# Mutating a minibinder against a Mos1 transposase HTH domain

The binder covers a mostly helical surface of the Mos1 transposase HTH domain-containing protein from Ancylostomatidae, where aromatic and aliphatic side chains lie among charged ones.

Target sequence: MADQKYRLRVCMLYDFKQGKTAAKSHRSLCNAFGEDAISERQCRRWFDRFHNGDESLEEEEHQRRRQAVDSDALKEAVESDPCQTTRALAQMYGCDQKTIVNQMHAMGKTNRQGKWIPH

Starting binder: SEEEEEEEQRERELRALRRTLEDNRELMEEYEENGKPEGAKYFTLREMREIEKELERLIEELEA

Co-folded model of the target and the binder:
């Protein structure tokens, strides 16, 4: 069963996805869940994780599994816009940057100065 | 009492979750109709659907 912290984190991820800042999300979450529901520092820490593509809403646990990335979808996205960063692609597909790099390398692409080109 | 405060907190959380769910559904409809709205800056439509299902699950658990 989910606890209060998890429910709050789902709403926080929603705020991030809307493009809210950590400070703005912190105020909204405190209004909704209580003034002591989360500190602004913890909210900024979660936003840093979200910016890095880590959208798991669980405490750091050894059991977290990475989602497989659909390589065909990734290939099509990069071919249509080769200027995407590994960070942006990781955020788009909900995986870490290392997974993006490995998939792109398997497709014969390499990142040079923020642009994905054929290897 | 502590029981009354806990029930008030539960109701506050339900209200927050339901509001977020309603907002997400409205954004998904706008997205499908008009393309990516400003309120879905970092969302794909798939992610909006996934958050919708998660919010529904959380609301059901809290209401039980």

The 64-residue binder has two helices joined by a loop. The first runs past the target's Gln4, Phe33 and Tyr14, the loop meets its Lys17, and the second covers its Tyr6, Arg7 and Val10.

All structures and binding changes here are computational predictions, not observations. Each design is built on and compared with the template, the best design so far. Mutations always refer to the binder.

## Design 1: K41R

The binder's loop residue Lys41 forms a backbone-to-backbone hydrogen bond with target Lys17 and rests against target Gly19. Arginine here is predicted to weaken binding. It only grazes Lys17, and binder Asn24 loses its backbone hydrogen bond to target Tyr14. The charge is unchanged, so the bulkier tip may unsettle the loop.

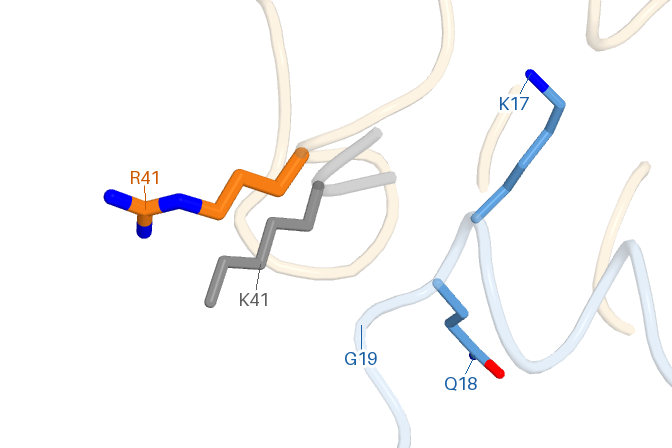
K41R near target Lys17, Gln18 and Gly19, with the old side chain gray, the new one orange and target residues blue. These views use one predicted model apiece and draw its polar contacts as dashes; the discussion ignores those that don't recur across predictions.

## Design 2: L27E+L58E

Binder Leu27 brushes target Tyr14 and Gln18, while Leu58 nestles against target Tyr6, Arg7 and Val10. The double mutant scores far below the template and yields no reliable model of the complex. Burying a carboxylate at position 58 is a plausible cause, though L27E may also contribute.

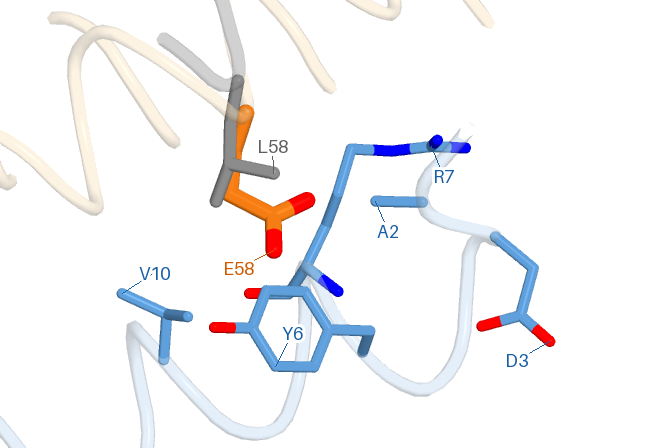
L58E, overlaid on the template's pose, near target Tyr6, Arg7 and Val10.

## Design 3: E13F+L62K

Binder Glu13 forms a salt bridge with target Arg7, hydrogen-bonds to Gln4 and lies against Gln4 and Phe33. Binder Leu62 also touches Arg7. The result is a large predicted loss, with no dependable binding pose. Removing an acid and adding a base beside the same arginine could both be unfavorable.

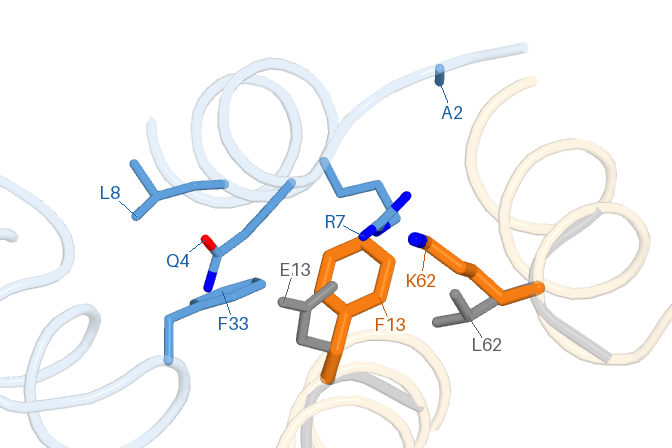
E13F+L62K, overlaid on the template's pose, near target Gln4, Arg7 and Phe33.

## Design 4: Q9N+L58F

Binder Gln9 hydrogen-bonds to the backbone of target Phe33, and Leu58 covers target Tyr6, Arg7 and Val10. Predicted binding is essentially unchanged, and the template stays. The shorter Asn9 makes no lasting contact, while Phe58 keeps leucine's partners and adds target Ala2. Position 58 seems to accept a larger hydrophobe, although opposing effects could be cancelling.

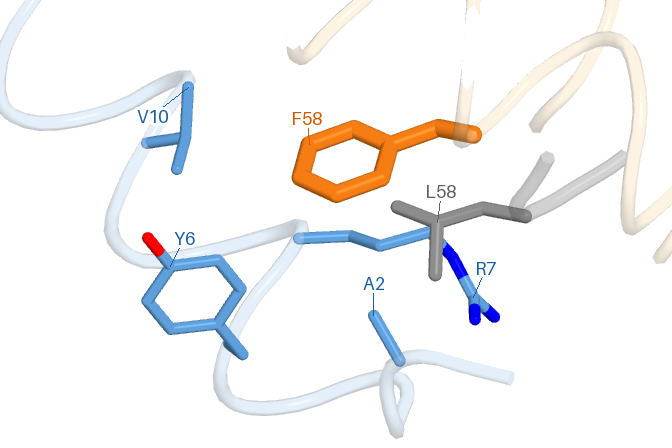
L58F near target Ala2, Tyr6, Arg7 and Val10.

## Design 5: R12L

Binder Arg12 skims target Ala32, Phe33 and Gly34. Leucine scores below the template. It only brushes Ala32, and binder Asn24 loses its backbone hydrogen bond to target Tyr14. Such faint local contacts do not explain the result.

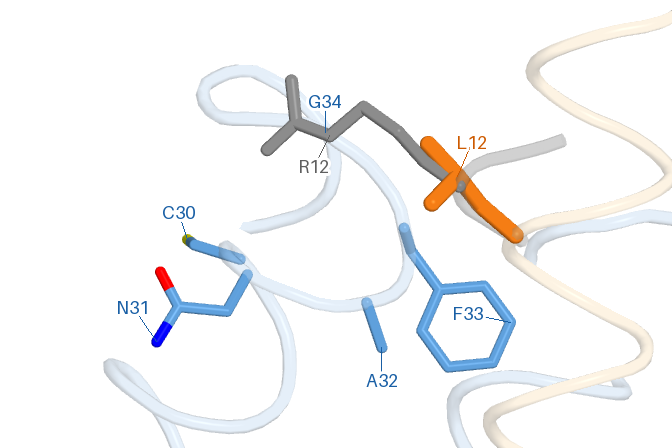
R12L near target Ala32, Phe33 and Gly34.

## Design 6: T20R

Binder Thr20, in the first helix, touches target Tyr14. Arginine is predicted to strengthen binding, and this design becomes the template. Arg20 lies along target Cys11 and Tyr14, forms a salt bridge with Asp15 and hydrogen-bonds to Ser28. Its length probably brings polar partners within reach, outweighing the like charge of target Lys20 nearby. Binder Gln9 also gains contacts with target Ala32 and Phe33.

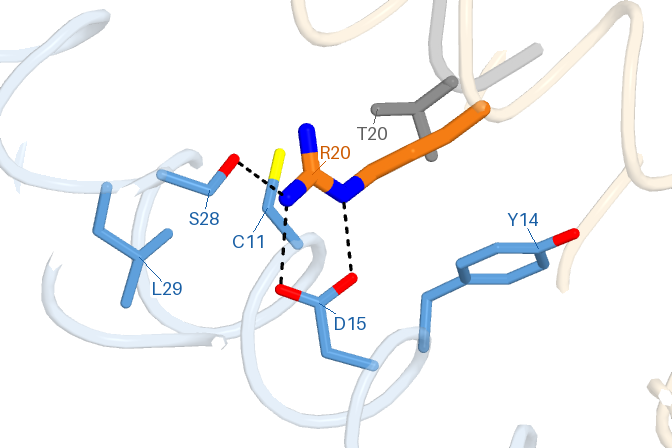
T20R near target Cys11, Tyr14, Asp15 and Ser28.

## Design 7: F43L+E47D

Binder Phe43 sits against target Tyr14 and Lys17, and Glu47 forms a salt bridge with that lysine. Shrinking both brings a predicted loss. Asp47 keeps the bridge, but Leu43 no longer reaches Tyr14. The missing aromatic contact is a reasonable suspect, though neither mutation is tested alone.

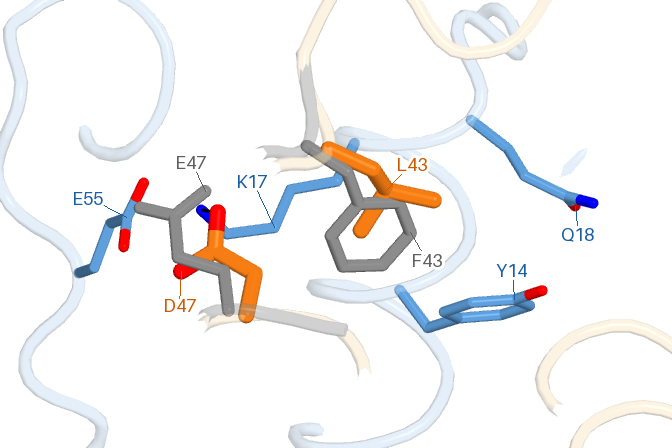
F43L+E47D near target Tyr14, Lys17 and Glu55.

## Design 8: E13D+F43M

Binder Glu13 engages target Gln4, Arg7 and Phe33, while Phe43 spans target Tyr14 and Lys17. This pair is predicted to weaken binding. Asp13 retains Arg7 and Phe33 but lets go of Gln4, and Met43, like leucine, misses Tyr14. Either loss could matter.

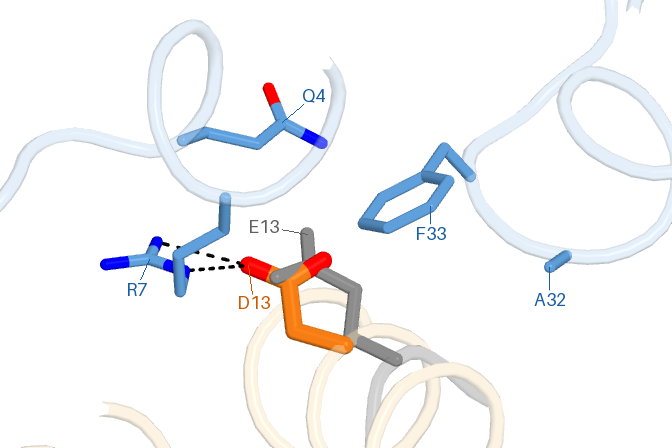
E13D near target Gln4, Arg7, Ala32 and Phe33.

## Design 9: E13D

Here binder Glu13, the partner of target Gln4, Arg7 and Phe33, is shortened with no other change. The design scores below the template. Asp13 keeps the salt bridge and hydrogen bond but no longer nestles against Gln4, and binder Gln9 loses its hold on target Ala32 and Phe33. Charge alone seems insufficient; glutamate's extra methylene may help seat the helix.

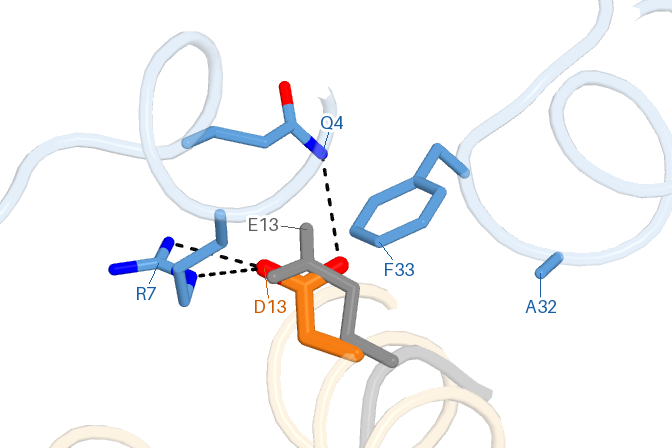
E13D alongside target Gln4, Arg7, Ala32 and Phe33.

## Design 10: D23N+L55F

Binder Asp23 only grazes target Tyr14 and Gln18, and Leu55 contacts target Val10. Together the mutations give a predicted gain, and both join T20R in the template. Asn23, whose amide can donate as well as accept, hydrogen-bonds to Tyr14 and Gln18. The broader Phe55 covers Tyr14 as well as Val10. Both changes look useful, but their contributions cannot be separated.

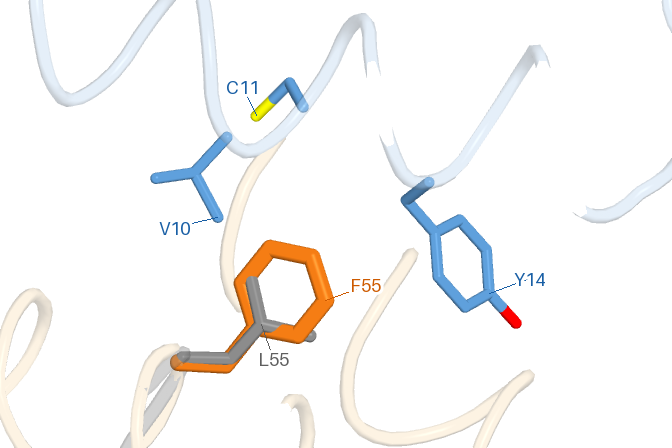
L55F near target Val10, Cys11 and Tyr14.

## Design 11: G39A

Gly39, in the binder's loop, lightly touches target Gln18. Adding a methyl group is predicted to weaken binding. Ala39 makes only glancing contacts, while binder Lys41 loses its backbone bond to target Lys17 and its contact with Gly19. Glycine may permit a loop shape that alanine strains.

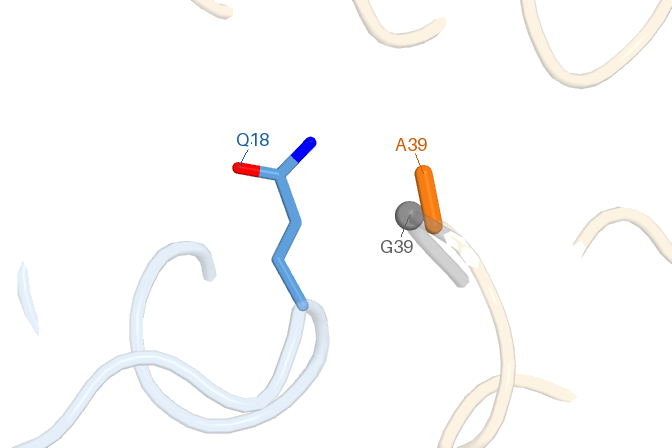
G39A near target Gln18.

## Design 12: E13D+G39A

This design alters both binder Glu13, beside target Gln4, Arg7 and Phe33, and Gly39, at the edge of target Gln18. It scores below the template. Asp13 keeps its polar bonds, but binder Gln9 slips from target Ala32 and Phe33, and Lys41 again loses its backbone bond to target Lys17. Each mutation appears to bring its earlier drawback along.

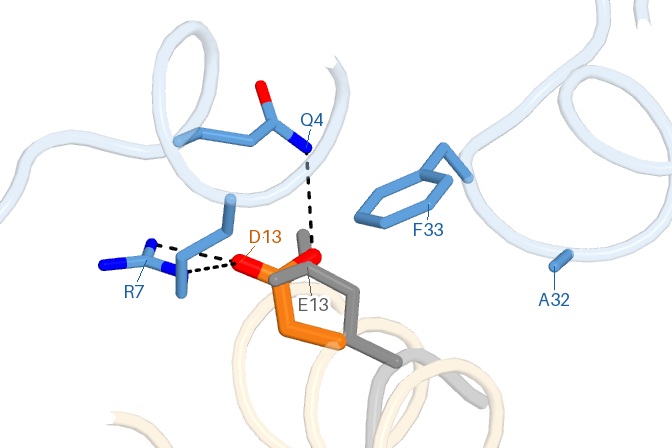
E13D beside target Gln4, Arg7, Ala32 and Phe33.

## Design 13: E13D

Binder Glu13, still contacting target Gln4, Arg7 and Phe33, is replaced alone in the template that now includes Asn23 and Phe55. A predicted loss follows. Asp13 holds Arg7 and Phe33 but not Gln4, and binder Gln9 shifts from Ala32 and Phe33 toward Gln4. The improvements elsewhere apparently do not remove the preference for the longer acid.

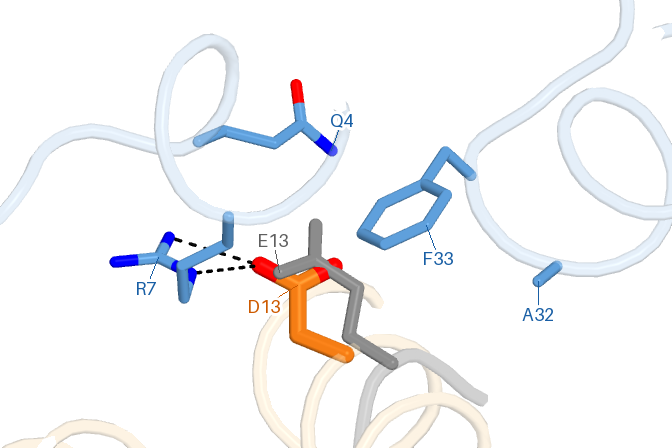
E13D with target Gln4, Arg7, Ala32 and Phe33.

## Design 14: E60A

Binder Glu60, in the second helix, has no persistent contact with the target. Alanine leaves predicted binding about level, so the template is kept. Ala60 makes no lasting contact either, as expected for a position outside the interface.

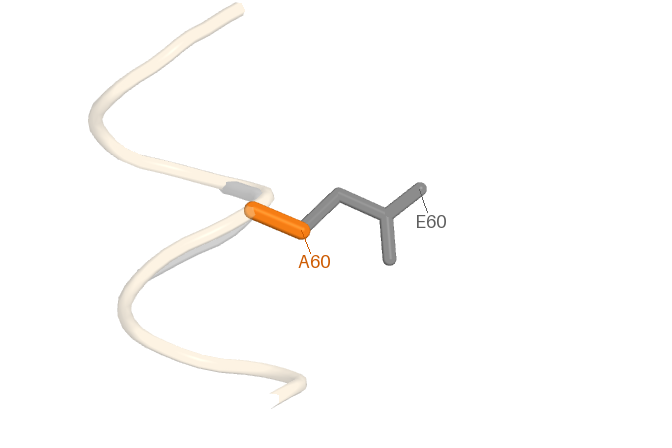
E60A, with no target residue close enough to draw.

## Design 15: R20K+Y42L

Binder Arg20 contacts target Cys11, Tyr14, Asp15 and Ser28. Binder Tyr42 lies against target Phe16, Lys17 and Gly19, with backbone hydrogen bonding to Lys17. The combination is predicted to weaken binding. Lysine keeps the Asp15 salt bridge but loses Ser28, perhaps because it lacks arginine's broad hydrogen-bonding tip. Leu42 gives up Gly19 and some bonding to Lys17, so either mutation may be responsible.

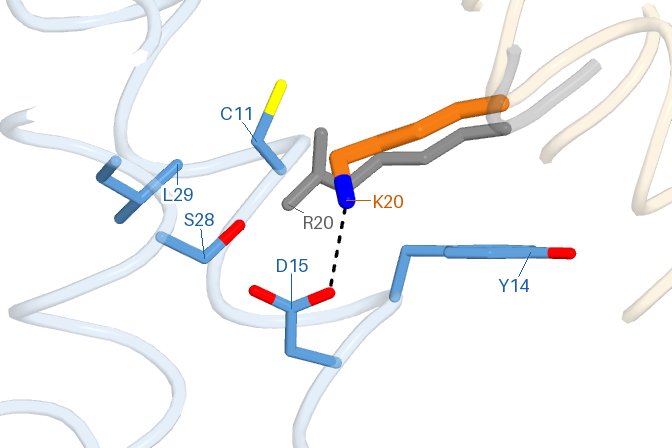
R20K near target Cys11, Tyr14, Asp15 and Ser28.

## Design 16: E13H+N23I

Binder Glu13 bonds to target Gln4 and Arg7, and Asn23 to target Tyr14 and Gln18. The variant scores below the template. His13 still touches Gln4 and Phe33, but offers Arg7 a hydrogen bond in place of a salt bridge. The nonpolar Ile23 merely brushes asparagine's partners. Weaker polar pairing at either site could account for the result.

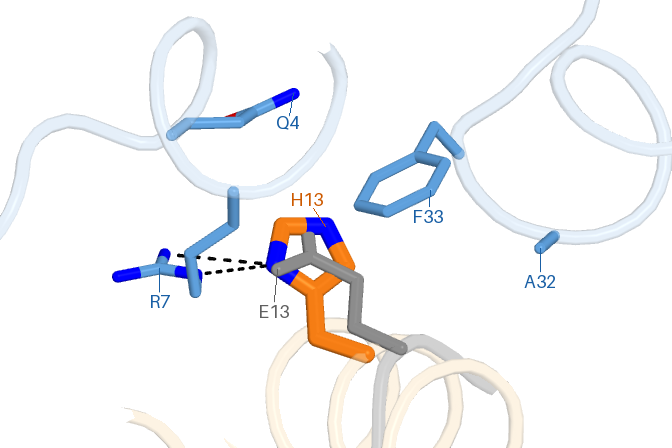
E13H near target Gln4, Arg7, Ala32 and Phe33.

## The resulting binder

The best design overall is design 10, carrying T20R+D23N+L55F. It scores far above the starting binder, and its interface is predicted with confidence.

Final binder: SEEEEEEEQRERELRALRRRLENNRELMEEYEENGKPEGAKYFTLREMREIEKEFERLIEELEA

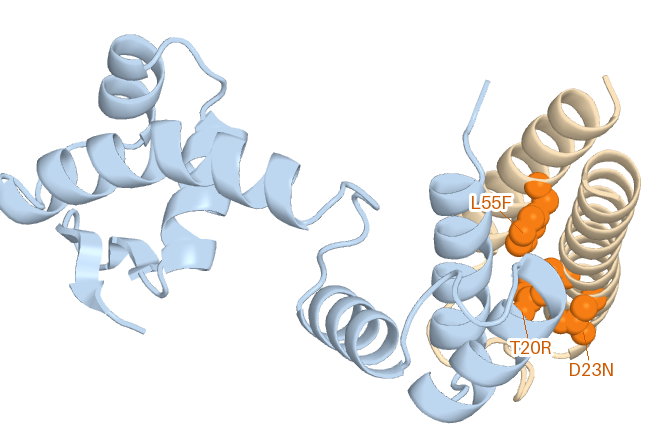
The final complex, with the target pale blue, the binder pale orange and side chains that differ from the start as orange spheres.

## What this target wants from a binder

The predictions favor surrounding target Tyr14. Arginine at binder position 20 lies along it while reaching target Asp15 and Ser28, and is the only improvement isolated by a single mutation. Asparagine at 23 supplies hydrogen bonds, while Phe43, Ile51 and Phe55 provide hydrophobic cover, although the evidence for positions 23, 43 and 55 comes from paired mutations.

Around target Arg7, the models prefer glutamate at binder position 13, with both its charge and its length. The neighboring Tyr6 and Val10 patch suits leucine, or apparently phenylalanine, at 58. In the loop, Gly39, Lys41 and Tyr42 seem to support backbone pairing with target Lys17, whose charge is met by an acid at binder position 47.

The predictions argue against shortening binder Glu13, enlarging Gly39 or Lys41, and replacing Arg12 with leucine. Less certainly, they discourage removing the aromatic rings at 42 and 43, or putting charges in place of the leucines at 27, 58 and 62.